# Tuning a nanobody against a bacterial aldolase

The target was an aldolase from Gammaproteobacteria.

Target sequence: MLFHLALYRNNPRCKAVVHLHSTWSTALSCLQGLDSSNVIRPFTPYVVMRMGNVPLVPYYRPGDKRIAQDLAELAADNQAFLLANHGPVVCGESLQEAANNMEELEETAKLIFILR

Starting nanobody, numbered sequentially rather than by an antibody scheme: QVQLQESGGGLVQAGGSLRLSCTTSGFTSDDALVSWFRQAPGEEREFVGEIVTDDDDTRYADSVKGRFTISRDNAKNTFYLQMNSLKTEDTAVYYCARLDDDDPVYVRGEYLGPWGQGTQVTVSS

The predicted pose of the binder on its target:
């Protein structure tokens, strides 16, 4: 199952899914020692307030069914995800909302690196 | 290299049938969402239906439900749109699209491109 569909099928507010290899978010996904329950804690309270937590999800390879299974379990409670060593995935109720969330995640990831 | 090719269009009388084909190549994953869209002259492209390859689940636009069926060839990367009981309002260029794991955007019932040339279906009264 495509991980896009795993999110769509398991979160009724998820009408659009955006997945990019954006620079700062992808770099963040490659760090070791992240809190897997929320990769942006404790660095950026603004993202936690708006998107909630951003869990780190193992990324084995494209098409691996474990990716979709993990996302299916997390979908109901989360709007954004970081695929380890790969990049971000975000949901929205529209494409514009998903794109806005992706932009906010990218700026937050950039600030994490700047403020380290 | 990913390639999509639509074929099977033509001229048919109302009430008739056609089967369109979508041949896909260059994909590295067997899991996909394959969708059909159509565009009549002067109108926006509209969703027709889709099939998910992992469980063959299908979904159709209300305007074609019961008349159109999407299927695939299990041995090949070929997808079919069987169009029965054709109406003059089905006249359009028909396009197929494939979404897989590396696609950056999924929006239900939408596809942002790239588009092929499509295949023309003309239904005469």
């Amino acid at each position: 199952m495509l991980f896009h569909l795993a999110l769509y099928r398991n979160n009724p507010r998820c009408k659009a899914v955006v997945h990019l290899h954006s620079t700062w978010s992808t770099a963040l996904s490659c760090l070791q020692g992240l809190d897997s329950s929320n990769v942006i804690r404790p660095f950026t309270p603004y993202v936690v307030m708006r998107m909630g937590n951003v869990p780190l999800v193992p990324y084995y390879r494209p098409g691996d069914k474990r990716i979709a299974q993990d996302l299916a379990e997390l979908a109901a409670d989360n709007q954004a995800f970081l695929l380890a060593n790969h990049g971000p995935v975000v949901c929205g109720e529209s494409l514009q909302e998903a794109a806005n969330n992706m932009e906010e995640l990218e700026e937050t990831a950039k600030l994490i690196f700047i403020l380290r | 290299q990913v390639q999509l090719q639509e074929s099977g269009g033509g001229l048919v009388q109302a009430g008739g049938s056609l089967r369109l084909s979508c041949t896909t190549s260059g994909f590295t994953s067997d899991d996909a969402l394959v969708s059909w869209f159509r565009q009549a002259p002067g109108e926006e492209r509209e969703f027709v239906g889709e099939i998910v390859t992992d469980d063959d689940d299908t979904r159709y636009a209300d305007s074609v439900k019961g008349r159109f069926t999407i299927s695939r060839d299990n041995a090949k990367n070929t997808f079919y749109l069987q169009m029965n009981s054709l109406k003059t309002e089905d006249t359009a260029v028909y396009y197929c699209a494939r979404l897989d794991d590396d696609d950056p955007v999924y929006v239900r019932g939408e596809y942002l491109g790239p588009w092929g040339q499509g295949t023309q279906v003309t239904v005469s009264s």

All structures and binding changes here were computed, not measured.

## CDR3 beside target Tyr8 and Leu95

For the V105I mutant, predicted affinity held about steady. Binder Val105 had only grazed target Val17 and Leu95, whereas isoleucine rested against Leu95. The extra methyl group brought no clear benefit, so the starting design remained the current lead.

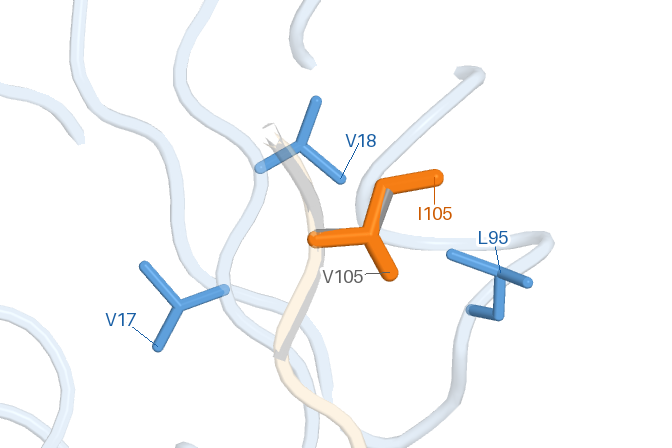
V105I beside target Val17, Val18 and Leu95, with the old side chain gray, the new one orange and the target blue. Throughout, dashed lines are the polar contacts of just the one model drawn; the text follows the consensus of the predictions, so the two can differ.

The next mutant combined D102G and R108P, and its modelled affinity was raised. Binder Asp102 had merely brushed target Pro62, and glycine made no lasting contact. Binder Pro108 still lay against target Tyr8, though without arginine's hydrogen bond to it. A flexible glycine and a rigid proline may have helped CDR3 adopt its bound shape, but neither was tested alone. Both were carried forward.

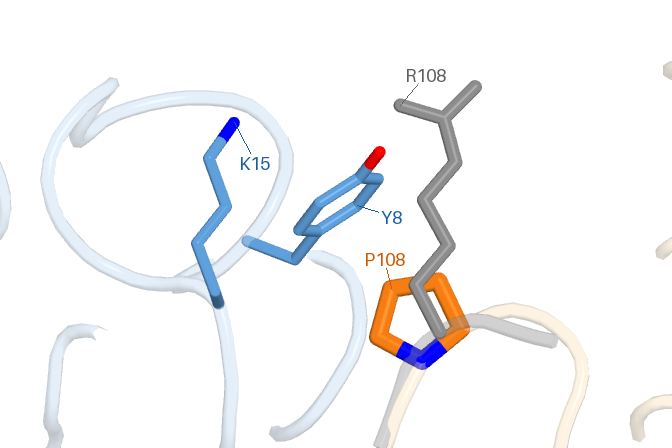
R108P beside target Tyr8 and Lys15.

With L99V and V105D, binding was predicted to be far poorer. In the current lead, binder Leu99 lightly touched target Leu2, and binder Val105 sat against target Leu95. The mutant could not be placed reliably, so its contacts were unknown. A carboxylate beside leucine was a plausible liability, although shortening residue 99 may also have mattered.

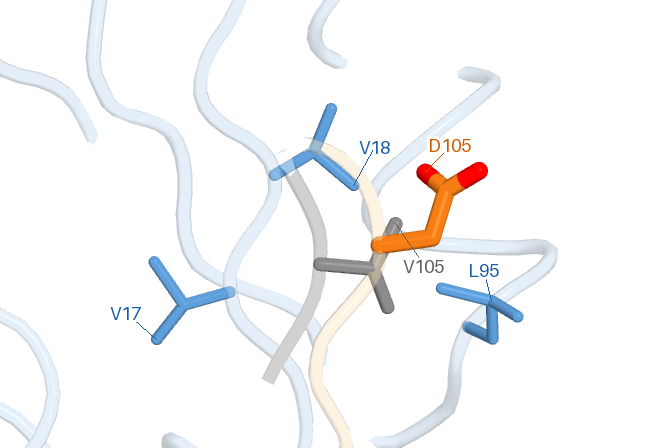
V105D beside target Val17, Val18 and Leu95.

## Around the target's N-terminus

Computed binding dropped with V52L and P108I. Binder Leu52 kept valine's contact with target Leu5 and reached Met1. Binder Ile108 stayed on target Tyr8 and added packing and a backbone hydrogen bond with Lys15. Elsewhere, binder Leu33 met target Leu5, but binder Asp101 lost its hydrogen bond to target Gly63, and binder Val107 left target Ala16. The larger side chains may have won their contacts by nudging CDR3 out of place.

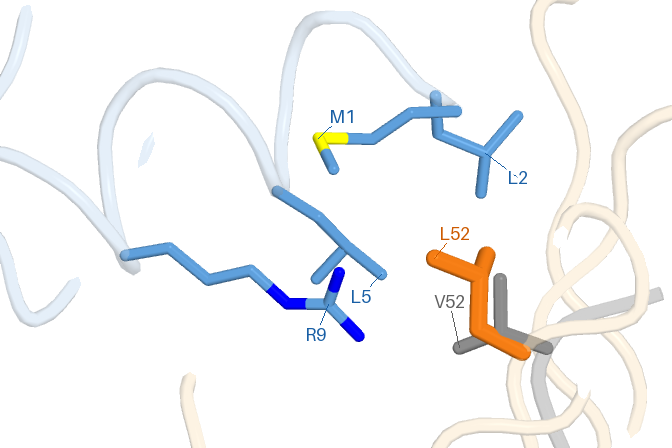
V52L beside target Met1, Leu2, Leu5 and Arg9.

The D100S mutant was expected to bind more tightly than the current lead, and replaced it. Serine, like aspartate, only skimmed target Leu2 and His4. The gains appeared nearby: binder Leu99 settled against both of those residues, and binder Leu33 against target Leu5. A smaller, uncharged side chain probably let these hydrophobic neighbors sit closer.

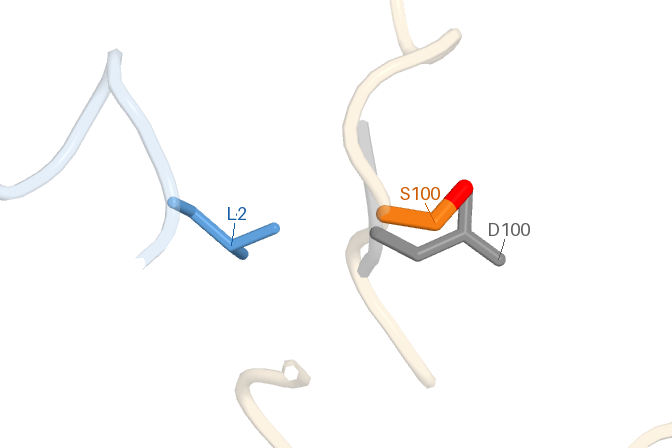
D100S beside target Leu2.

As far as predicted binding went, V52I was detrimental. Isoleucine touched target Leu5 as valine had, and binder Asp31 gained contact with target Leu2, so the contacts did not explain the decline. This CDR2 site may simply have had little room for extra bulk. Valine stayed.

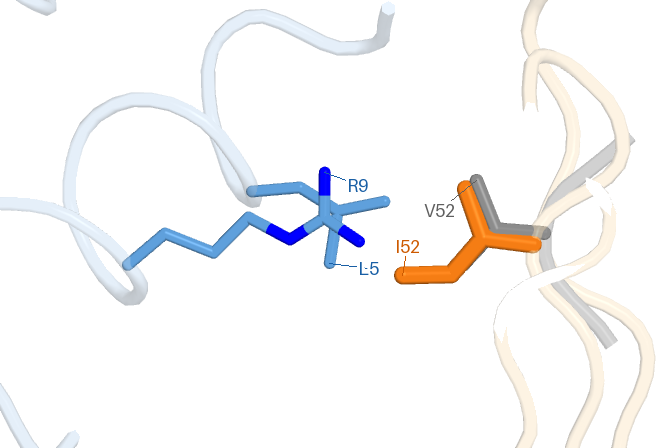
V52I beside target Leu5 and Arg9.

For the mutant carrying D31Y, P104G and V107I, modelled affinity declined sharply, and no dependable complex emerged. Beforehand, binder Asp31 had lain against target Met1 and hydrogen-bonded to its backbone. Binder Pro104 had paired backbones with target His19, and binder Val107 had nestled against target Ala16 and Leu95. A lost polar contact, a looser loop or crowding could each have contributed.

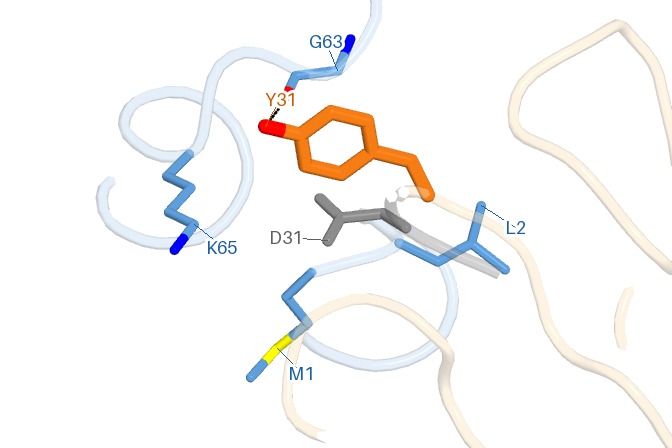
D31Y beside target Met1, Leu2, Gly63 and Lys65.

## CDR3 at target His19 and Leu20

When S100D and P104T were made together, computed affinity was lowered. Threonine preserved proline's backbone hydrogen bond with target His19 and added packing against Leu20. Restored binder Asp100 remained at the fringe of target Leu2 and His4, while binder Leu99 lost its contact with that histidine. Undoing the earlier serine gain could have accounted for the result, leaving threonine's own effect uncertain.

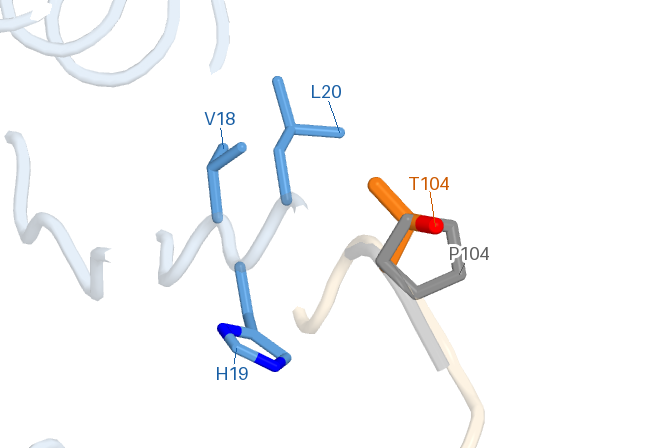
P104T beside target Val18, His19 and Leu20.

With L99D and P104G, binding was predicted to be much poorer, and the model found no convincing arrangement. Aspartate put a charge where binder Leu99 had covered target Leu2 and His4. Glycine could in principle still pair with the target's His19 backbone, but lacked the ring that restrained binder Pro104. Either change might have unsettled CDR3.

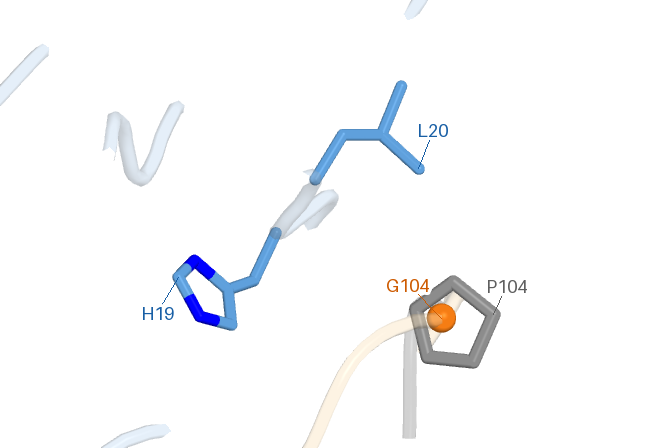
P104G beside target His19 and Leu20.

Given S29Y, S100D and P104E, modelled binding rose. Binder Ser29 in CDR1 had made no stable contact, but tyrosine reached target Pro62 and Gly63, a loop surface well suited to a flat ring. Binder Glu104 kept the backbone bond to target His19 and leaned on Leu20, presumably through its methylene groups. Binder Asp100, like serine, hardly touched target Leu2 and His4.

Nearby, binder Asp101 moved its hydrogen bond from the backbone of target Gly63 to that of Phe3, while now packing against Gly63. Binder Leu33 lost target Leu5, and binder Leu99 lost target His4. Since serine had been favored at position 100, the tyrosine, the glutamate or both probably outweighed the reversal. All three substitutions entered the current lead.

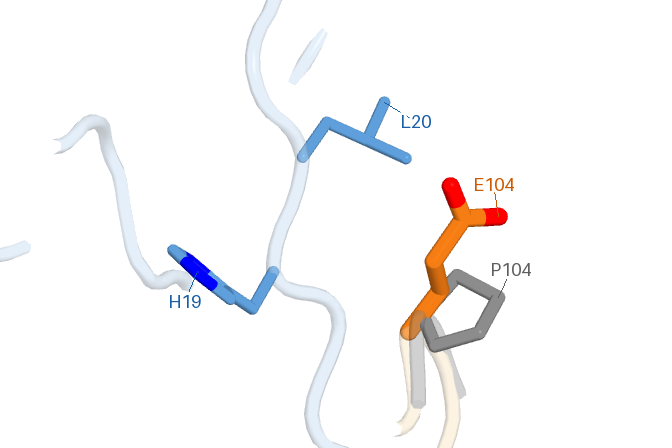
P104E beside target His19 and Leu20.

## Across the target's first helix and neighboring strand

The mutant with L99F and P108L was expected to bind far more weakly than the current lead. Phenylalanine kept target Leu2 and added His4. Binder Leu108 kept target Tyr8 and gained packing and a backbone bond with Lys15. However, packing was lost between binder Asp31 and target Met1, binder Asp101 and target Gly63, and binder Tyr106 and target Val17. As in the mutant containing P108I, local gains came with losses elsewhere, suggesting that added bulk shifted the fit.

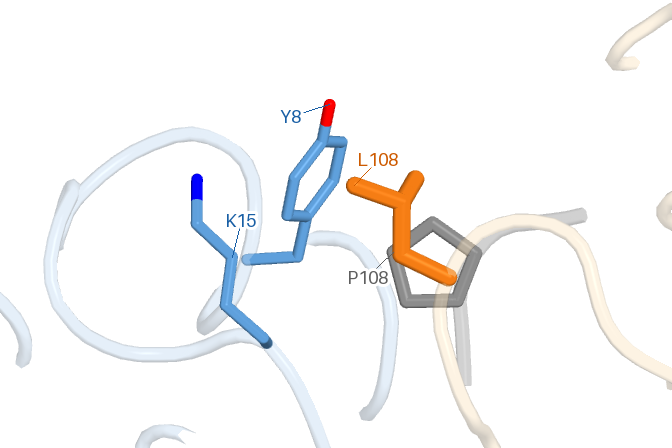
P108L beside target Tyr8 and Lys15.

For predicted binding, D101L was severely detrimental. Binder Asp101 had fitted among target Leu2, Phe3 and Gly63, hydrogen-bonding to the Phe3 backbone. The mutant had no trustworthy bound structure. Leucine's side chain cannot accept a hydrogen bond, so this single substitution suggested that the site needed a polar partner despite its greasy surroundings.

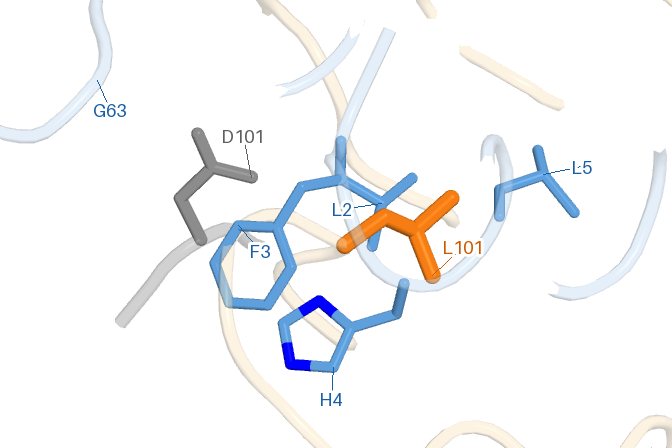
D101L laid onto the earlier design's pose, beside target Leu2, Phe3, His4, Leu5 and Gly63.

For the Y29F, V52E and E104V mutant, computed affinity fell steeply. Phenylalanine did not maintain tyrosine's contacts with target Pro62 and Gly63, whereas binder Val104 retained glutamate's contacts with target His19 and Leu20. Binder Glu52 touched target Met1 as well as Leu5, bringing charge onto a hydrophobic patch.

Binder Asp31 also lost its hold on target Met1, and binder Asp55 its salt bridge with target Arg9. Binder Leu33 regained target Leu5 and binder Asp101 its bond to target Gly63, evidently without compensating. The pattern pointed toward CDR1 and CDR2, but isolated no substitution.

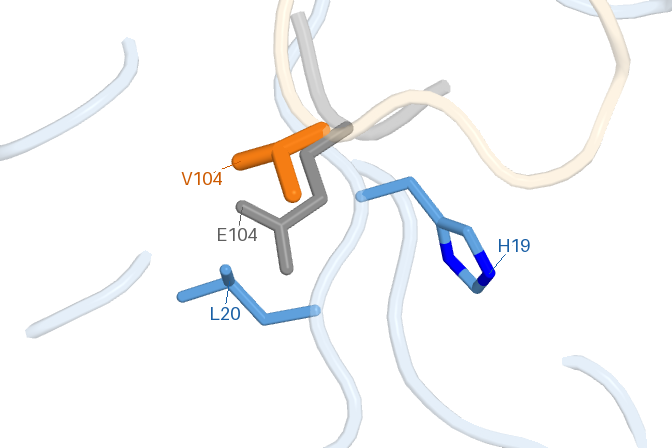
E104V beside target His19 and Leu20.

Combining L33D with V105I greatly lowered modelled affinity and left the binding geometry unresolved. Both binder positions had been peripheral, with Leu33 brushing target Leu2 and Val105 brushing target His4, Val17 and Leu95. Because V105I had been roughly neutral in the starting design, the new charge at position 33 was the likelier cause.

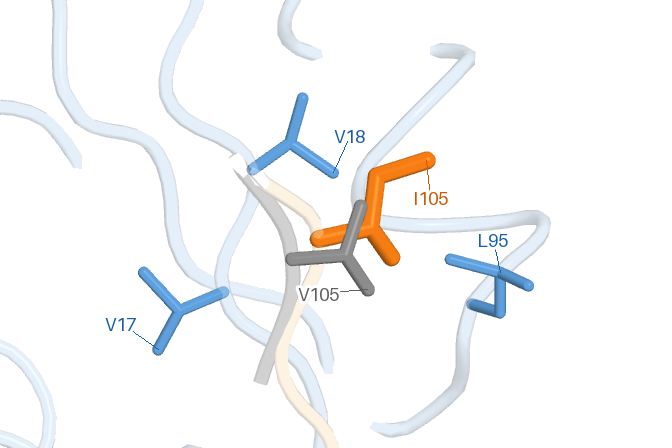
V105I beside target Val17, Val18 and Leu95.

With D31Y, L33W and Y106M, binding was predicted to be far poorer, again without a reliable placement. Binder Tyr106 had rested against target His4, Tyr8 and Val17 and paired backbones with Val17; methionine offered no ring to fill that space. Binder Asp31 had held target Met1 and formed a salt bridge with Lys65, which tyrosine could not reproduce. Tryptophan added bulk where binder Leu33 had scarcely met target Leu2. Their effects could not be separated.

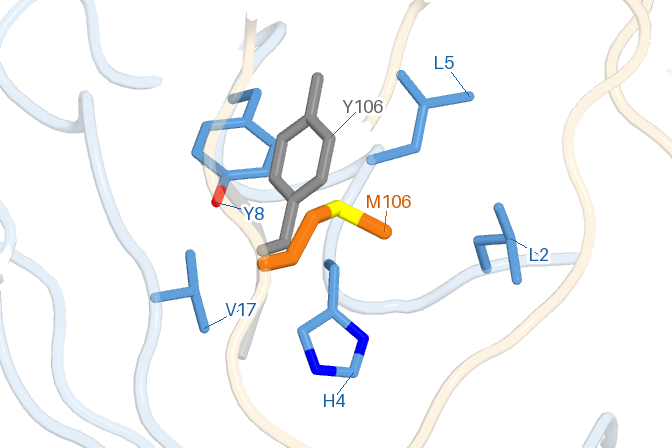
Y106M beside target Leu2, His4, Leu5, Tyr8 and Val17.

## The whole interface

The best design carried S29Y, D102G, P104E and R108P, with position 100 back at its original aspartate. It was predicted to bind far better than the start, through a confidently modelled interface.

Final sequence: QVQLQESGGGLVQAGGSLRLSCTTSGFTYDDALVSWFRQAPGEEREFVGEIVTDDDDTRYADSVKGRFTISRDNAKNTFYLQMNSLKTEDTAVYYCARLDDGDEVYVPGEYLGPWGQGTQVTVSS

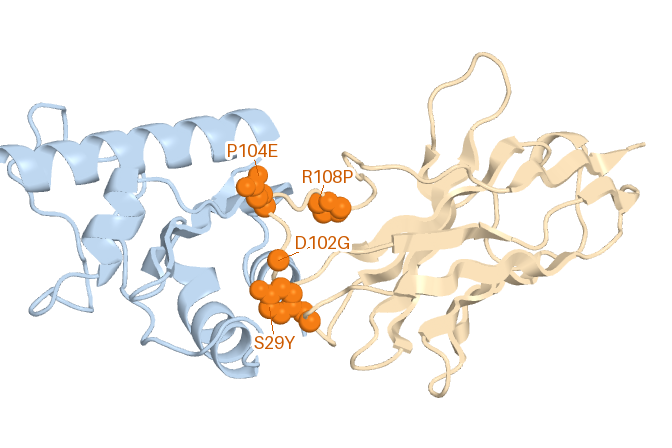
The final complex, with the target pale blue, the binder pale orange and side chains that differ from the start as orange spheres.

The predictions favored a binder that met the target's exposed backbone and basic residues with aspartates: Asp101 at target Phe3, Asp31 and Asp54 at target Met1, Asp31 also at target Lys65, and Asp55 and Asp57 at target Arg9. Of these, only Asp101 was tested alone. The backbone of binder residues 103, 104 and 106 hydrogen-bonded to target His4, His19 and Val17, respectively.

For packing, the favored design had tyrosines at 29, against target Pro62 and Gly63, and at 106, among target His4, Tyr8 and Val17. Modest nonpolar side chains did much of the rest: Val52 on target Leu5, Leu99 on target Leu2, Val107 on target Ala16 and Leu95, and Pro108 on target Tyr8. Serine at 100 helped an earlier lead but was untested in the final one.

The predictions argued against leucine at binder position 101 and against enlarging Val52. Less directly, from combined substitutions, they disfavored acidic residues at 33, 52, 99 or 105, glycine at 104, tyrosine at 31, and leucine or isoleucine at 108. Extra contacts at a substituted site were a poor guide unless the rest of the interface was checked too.